Researcher: The site on 6,7-dimethyl-8-ribityllumazine synthase from Akkermansiaceae is a largely helical surface where acids, amides and bases surround a few hydrophobic side chains. How can a minibinder cover the greasy parts while satisfying their polar neighbours?

The target sequence is: MSSARITIVASRYNEQYTDALIENCIQELDIIMPGTRIEIVRVPGAYEVPVAVKRSIVLADKQPRVVIALGVIIKGSTDHADLIGASVTHSLQQIALDTLVPVIHEVILVNDEKQAFARCIGSALNRGREAARAATAMLELIEQPK

The starting binder is: SAAALQALQAFRNIRFARTLIKTSKYFIGVLENSPDKSEANKRQLEAVKELVKTLEGLLKENEALIDKMGVKEDRAEIYQAIEDAEKQ

Modelled complex:
């Protein structure tokens, strides 16, 4: 368990919130699984997250045991945010099913900056820390005897 | 080593605190510029200001720990190790 490799693929867009999402995820991983090897891959936006996740799994010399996908999409006055969110969600699930590598999906879609702050910094709704906990749970699952 | 692990944890806490302080201060600006004058918004503003104070305390504690542990030369090696780990 302490030698597990986790890859975080995170978008840069809305980095004032996305950076905090990442740091809360890393902090929680350090608490639960100190010494875990973490690789961080940054991409421009949420749309680019799935291709980077697949590359991190398929083209890596050593396949990660779990991938954590992070990002922040803040809805504007248009349906484009919902379409991007849906596309990312579908693609990440398909990658996990195709590769049997768990992909923790916390590319979050929020309505405004108040929700972004609550999800990235808040204690009760912190999606970065939830992502870390979900990743740990999946590591425990995939390392059980069959 | 125990000293190297402690230094790495301190540097991670420093990065964590700096990042969250930056985000929290940005969000304070969002709340202060908001036309929302509700009591809920005022409470949230005060809570985020208090969070910044907590994070600034965490930052100072870990900076002090690094200072007590060694010279800048040791810090450079630790920073490089963190950067190397993050590239993998």

Modeller: All the structures and outcomes we discuss are computed, and none is measured. At the start, the binder's first helix makes most of the contacts, running from target Asp30 past Ala20 to Glu113 and Lys114.

Researcher: What happens with binder Leu20 to Lys in helix 1 and Leu51 to Val in helix 2?

Modeller: Predicted binding is far weaker. Leu20 rests against target Ala20 and Ile121, while Leu51 grazes target Phe117 and Ile121. The variant cannot be placed reliably, so its contacts are unknown. Burying a charge in that hydrophobic spot is a plausible cause, but the changes aren't separated.

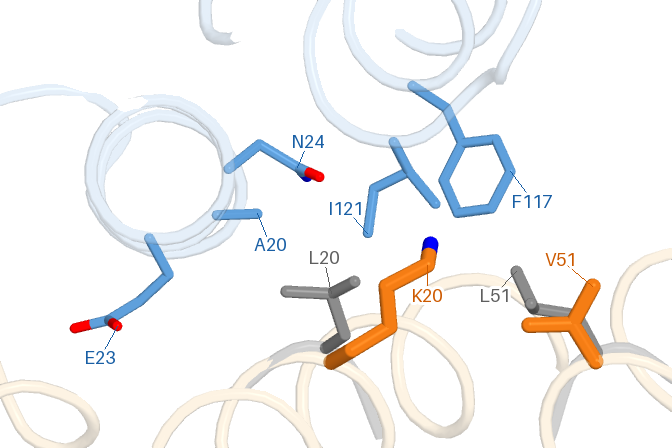
Leu20 to Lys and Leu51 to Val, overlaid on the earlier pose, with old side chains gray, new ones orange, and target residues including Ala20, Phe117 and Ile121 blue. Throughout, dashed lines are the polar contacts of just the one model drawn; a bond that most other predictions lack is treated as absent in the text.

Researcher: And Leu20 to Phe alone?

Modeller: This is a much poorer predicted binder than the start. The ring still meets target Ala20 and Ile121 and also reaches Glu23 and Asn24, but hydrogen bonds to target Gln27 and Glu113 disappear elsewhere. Its bulk probably disturbs how the helix sits.

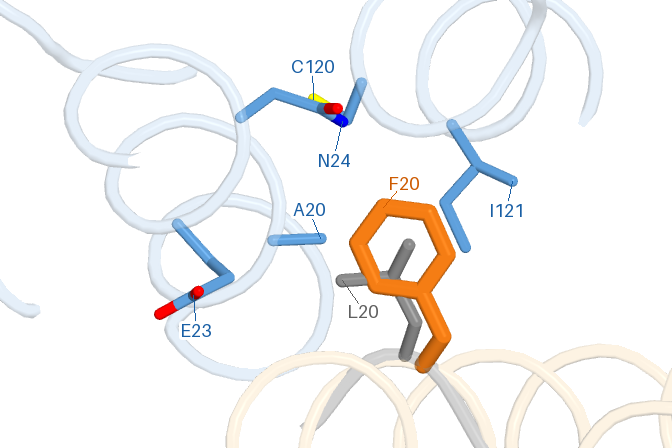
Leu20 to Phe beside target Ala20, Glu23, Asn24 and Ile121.

Researcher: What about Leu31 to Glu in helix 1, with Ala85 to Asp in helix 4?

Modeller: Computed binding is about level, so the starting design stays. Glu31 turns a faint contact with target Lys114 into a salt bridge, while Asp85 has no steady partner. Binder Thr23 loses its hydrogen bond to the target Gln16 backbone, and Leu20 leaves target Ile121, which may offset the gain.

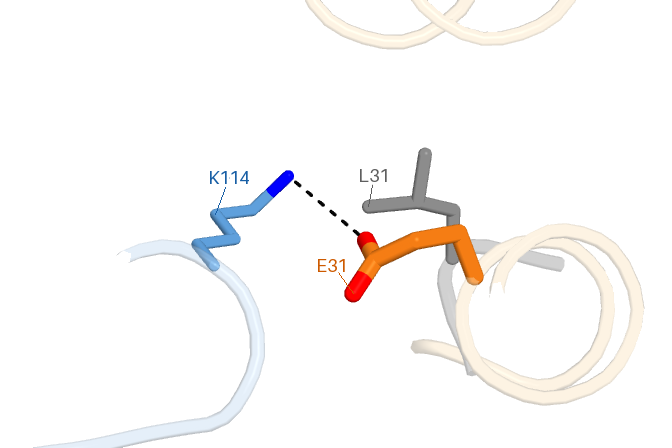
Leu31 to Glu beside target Lys114.

Researcher: Asn13 to Leu, Ala17 to Val and Tyr26 to His, all in helix 1?

Modeller: The modelled interface improves, making this the best design so far. His26, like the tyrosine, lies against target Gln16 and Tyr17 and hydrogen-bonds to Glu113. Leu13 gives up a hydrogen bond to target Gln27, and position 17 still has no lasting contact. Meanwhile, binder Arg12 gains contact with target Ile26 and bonds to Gln27 through its own backbone. The helix may settle better, though no single change can take the credit. All three carry forward.

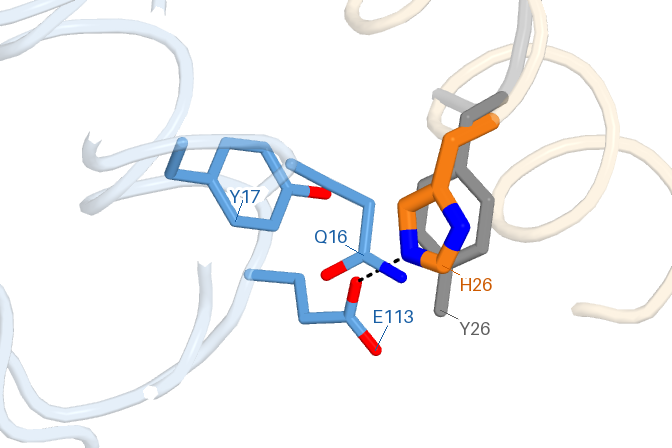
Tyr26 to His beside target Gln16, Tyr17 and Glu113.

Researcher: On that design, what does Val30 to Glu do?

Modeller: Computed binding goes down sharply. Binder Val30, late in helix 1, sits against target Glu113. Glutamate keeps that neighbour but brings negative charges together, so repulsion is the likely reason.

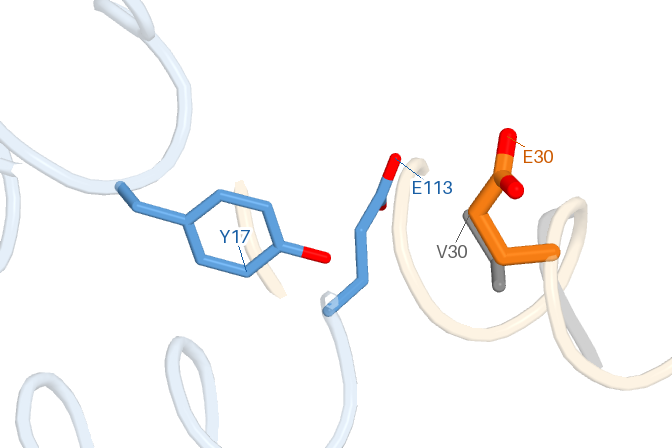
Val30 to Glu beside target Tyr17 and Glu113.

Researcher: How about Phe16 to Tyr with Leu51 to Ile?

Modeller: The pair is predicted to impair binding severely. Either ring at binder position 16 covers target Glu23, Asn24 and Gln27, and tyrosine adds hydrogen bonds to Asn24 and Arg129. Ile51 loses a marginal contact with target Ile121. These contacts don't explain the drop, although a hydroxyl can cost more in lost hydration than its new bonds repay.

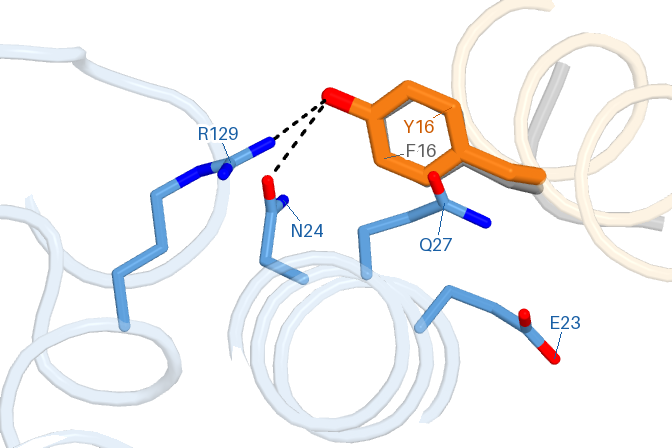
Phe16 to Tyr among target Glu23, Asn24, Gln27 and Arg129.

Researcher: And Glu83 to Pro, in helix 4?

Modeller: Predicted binding hardly moves, and the change isn't kept. Glu83 only brushes target Arg37, and proline makes no stable contact. Proline often disrupts helices, but that may matter little so near the chain's end.

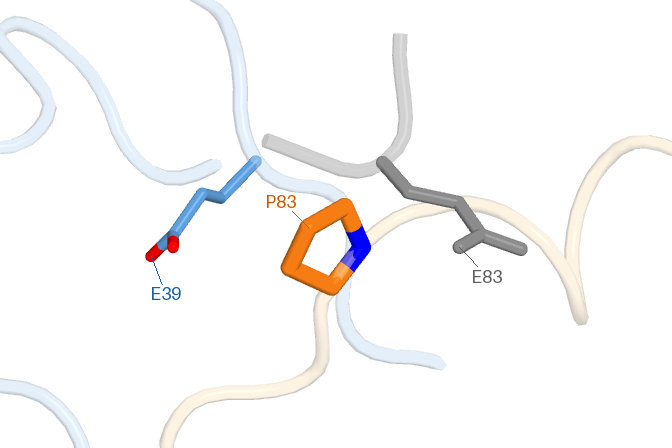
Glu83 to Pro near target Glu39, with the old binder overlaid on the new pose.

Researcher: What about Glu86 to Asp, further along?

Modeller: The modelled interface is essentially unchanged, so Glu86 stays. The shorter acid loses only glancing contacts with target Arg37 and Ile38, which presumably contribute little.

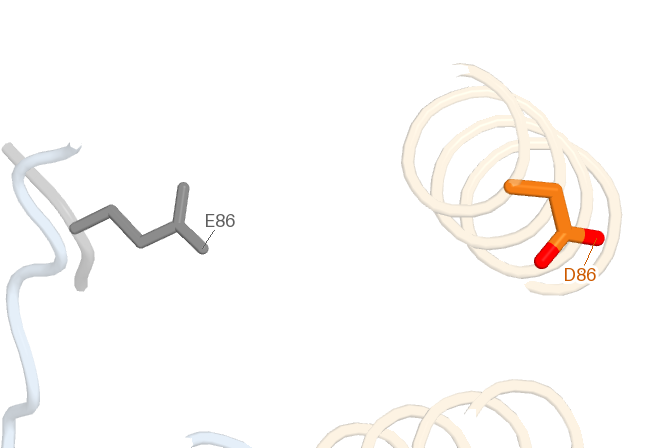
Glu86 to Asp, with the old binder overlaid on the new pose.

Researcher: Leu20 to Ile, Lys22 to Arg and Glu86 to Gln together?

Modeller: Computed binding holds about steady, and none is carried forward. Ile20 keeps leucine's contact with target Ile121, suggesting that a similarly sized aliphatic group fits. Arg22 just reaches target Asp19. Gln86 lies against the target loop at Gly122 and Ser123, hydrogen-bonding to the serine's backbone and side chain, yet the added contacts bring no net predicted benefit.

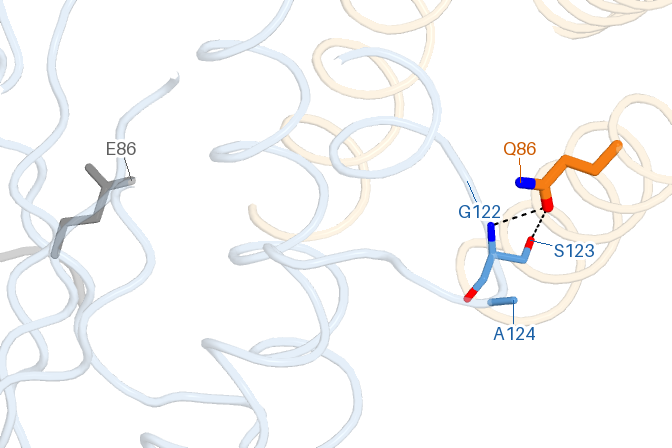
Glu86 to Gln beside target Gly122, Ser123 and Ala124, with the old binder overlaid on the new pose.

Researcher: What of Leu13 to Gln, His26 to Phe and Phe27 to Tyr?

Modeller: The modelled interface deteriorates greatly. Gln13 gains a hydrogen bond to target Gln27, Phe26 cannot make histidine's bond to target Glu113, and Tyr27 still covers target Lys114 and Phe117. Elsewhere, Lys114 loses its salt bridge with binder Asp36 and its hydrogen bond with Asn41, and binder Arg12 loses its backbone bond. The disturbance is widespread and can't be assigned to one change.

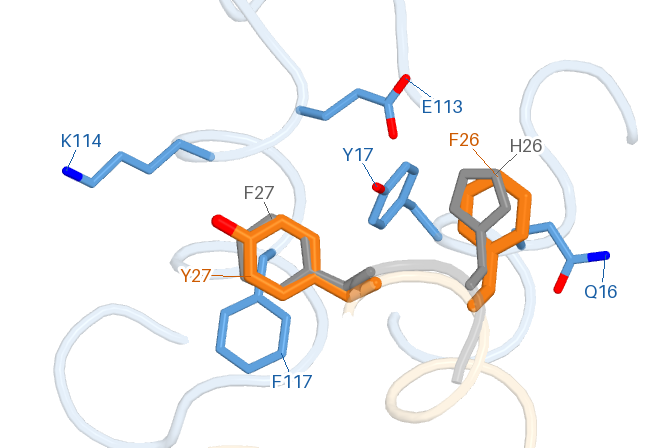
His26 to Phe and Phe27 to Tyr beside target Gln16, Tyr17, Glu113, Lys114 and Phe117.

Researcher: And Phe16 to Gln, Gln44 to Glu and Lys87 to Arg?

Modeller: That variant is a far poorer predicted binder. Glutamine at binder position 16 keeps target Glu23 and Gln27 but loses Asn24, and nearby binder Arg12 and Arg15 shed contacts too. Glu44, in helix 2, gains a salt bridge with target Lys114, while position 87 remains unengaged. Losing the ring's broad nonpolar face is a reasonable suspect, though it isn't isolated.

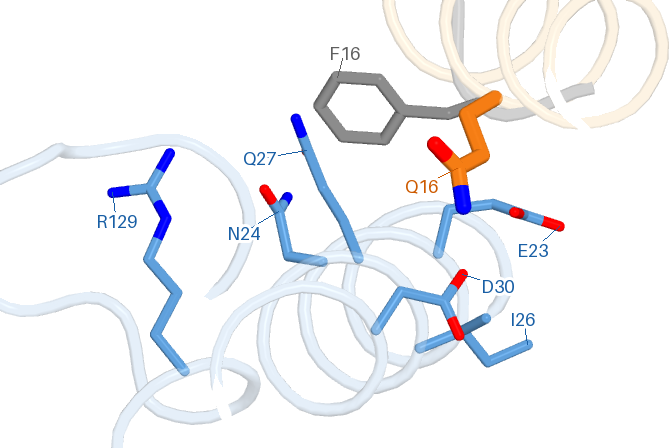
Phe16 to Gln among target residues including Glu23, Asn24 and Gln27.

Researcher: What does Arg12 to Tyr do by itself?

Modeller: Predicted binding is much weaker. Arginine lies along target Ile26, bonds through its backbone to Gln27 and forms a salt bridge with Asp30. Tyrosine merely leans on Asp30. Binder Arg75 takes over the salt bridge without rescuing the variant, suggesting that position 12 itself needs a flexible, positive side chain.

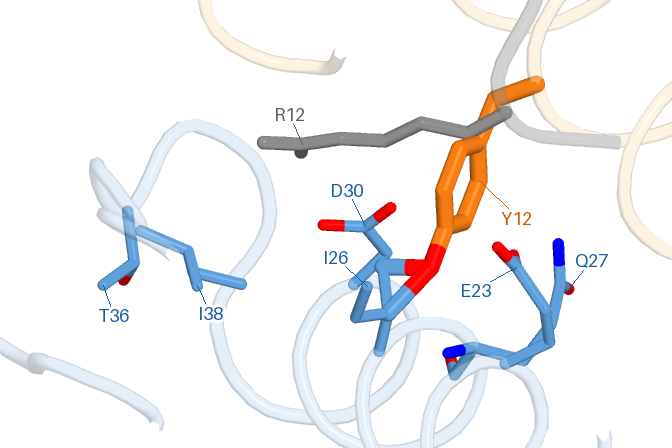
Arg12 to Tyr near target Ile26, Gln27 and Asp30.

Researcher: Gln9 to Leu in helix 1, with Glu77 to Lys in helix 4?

Modeller: Computed binding goes up, and both changes join the best design so far. Gln9 only skims target Pro34, whereas Leu9 settles against target Asp30. Position 77 has no steady contact either way, but its helix engages further: binder Arg75 hydrogen-bonds to target Gln27 and meets Ile31, and binder Tyr79 meets target Arg129. Either closer packing or a more positive charge near this acidic surface could contribute.

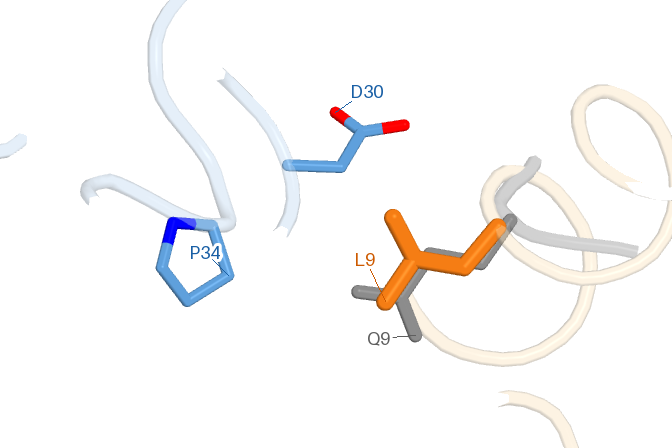
Gln9 to Leu beside target Asp30 and Pro34.

Researcher: And Asp74 to Tyr, in helix 4?

Modeller: It is predicted to improve binding, so this becomes the best design so far. Neither residue touches the target consistently, so the contacts offer no explanation. Removing a negative charge or steadying the binder's fold might help.

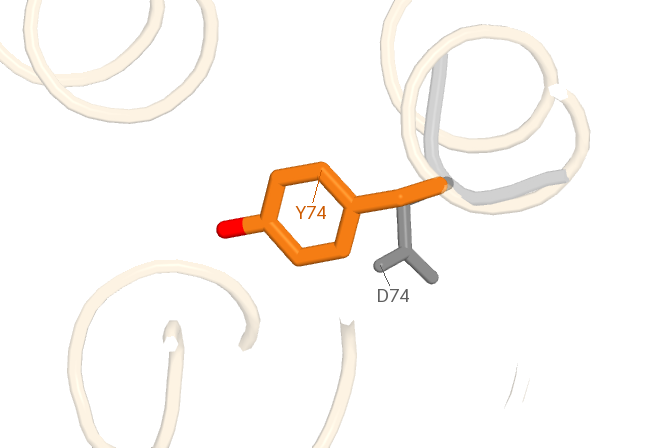
Asp74 to Tyr, with no target residue close enough to show.

Researcher: How about Leu13 to Tyr, Arg75 to His and Glu86 to Thr?

Modeller: Predicted binding is weaker. Tyr13, like leucine, only grazes target Gln27. His75 loses arginine's contacts with target Gln27 and Ile31. In the best design so far, Glu86 now lies against target Gly122 and hydrogen-bonds to Ser123, and threonine does neither. Binder Tyr79 also loses contacts, so the shorter side chains plausibly loosen helix 4 from the target.

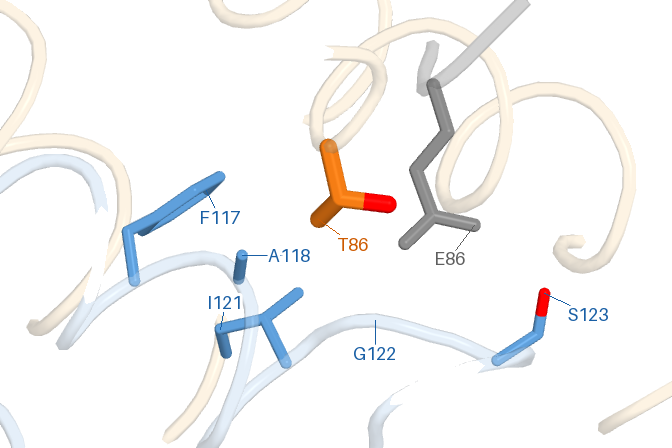
Glu86 to Thr near target Ile121, Gly122 and Ser123, with the old binder overlaid on the new pose.

Researcher: His26 to Asn with Glu83 to Ser?

Modeller: This is a comparable predicted binder, and neither change is kept. Asn26 still meets target Gln16 but loses Tyr17 and the hydrogen bond to Glu113, which suggests that bond is dispensable. Ser83 drops a faint contact with target Ser123.

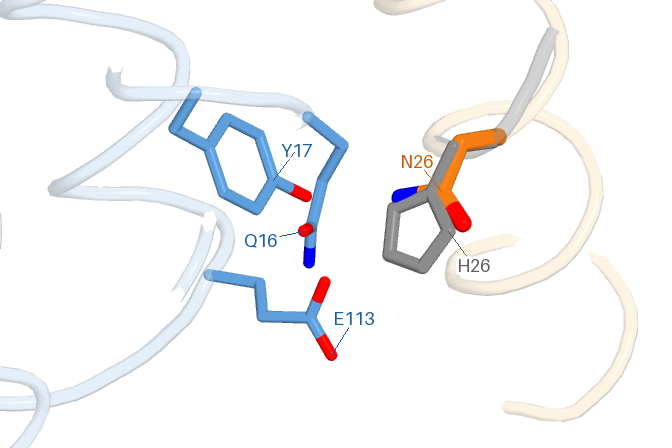
His26 to Asn beside target Gln16, Tyr17 and Glu113.

Researcher: What about Arg12 to Lys with Leu31 to Val?

Modeller: Computed binding is much the same, so the best design so far stands. Lysine reproduces arginine's contacts with target Ile26, Gln27 and Asp30, including the salt bridge, which supports the case for a long positive side chain. Val31 no longer brushes target Lys114, and binder Asp36 loses its salt bridge to that lysine without evident cost.

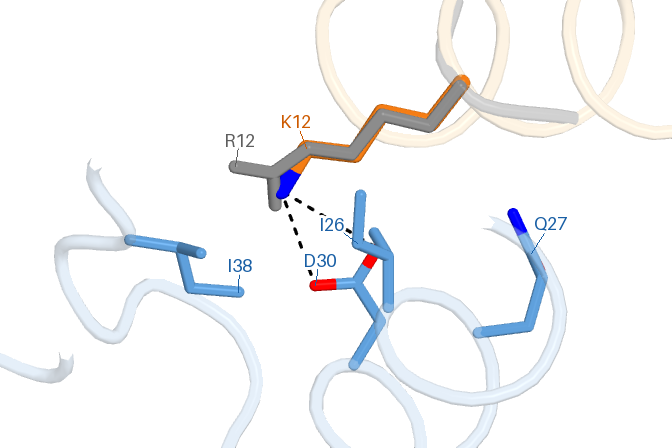
Arg12 to Lys beside target Ile26, Gln27 and Asp30.

Researcher: Which design is best overall?

Modeller: The one combining Gln9 to Leu, Asn13 to Leu, Ala17 to Val, Tyr26 to His, Asp74 to Tyr and Glu77 to Lys. It is a far better predicted binder than the start, and its interface is modelled with confidence.

Its sequence is: SAAALQALLAFRLIRFVRTLIKTSKHFIGVLENSPDKSEANKRQLEAVKELVKTLEGLLKENEALIDKMGVKEYRAKIYQAIEDAEKQ

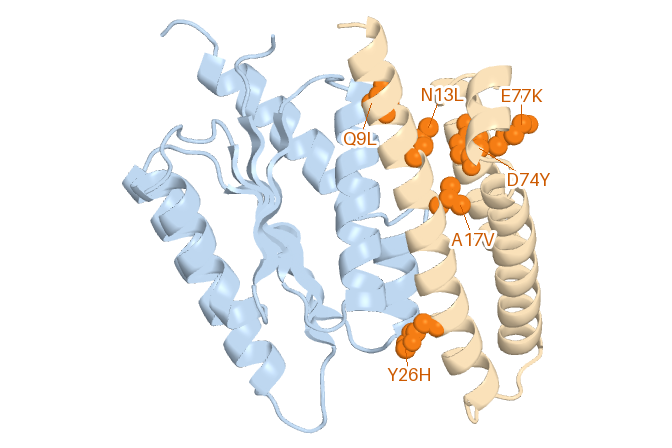
The final complex, with the target pale blue, the binder pale orange and side chains that differ from the start as orange spheres.

Researcher: So what does this target want from a binder?

Modeller: The predictions favor an interface carried by helix 1. That means arginine or lysine at position 12 for target Asp30, phenylalanine at 16 across target Glu23, Asn24 and Gln27, a medium aliphatic residue at 20, and a small neutral one such as valine at 30. Position 26 appears to accept several side chains with a polar group. Binder Arg15 pairs with target Glu23, and binder Thr23 and Phe27 cover the patch around target Phe117, though none is varied alone.

The favored design also has leucine at 9 and long side chains on helix 4, with Arg75, Tyr79 and Glu86 reaching target Gln27, Ile31 and Ser123 respectively. The predictions argue against an acid facing target Glu113 and against rings at binder positions 12 and 20. Less certainly, because other changes accompany them, they disfavor a charge at 20 and polar replacements at 16. An extra hydrogen bond or salt bridge is no guarantee of stronger predicted binding.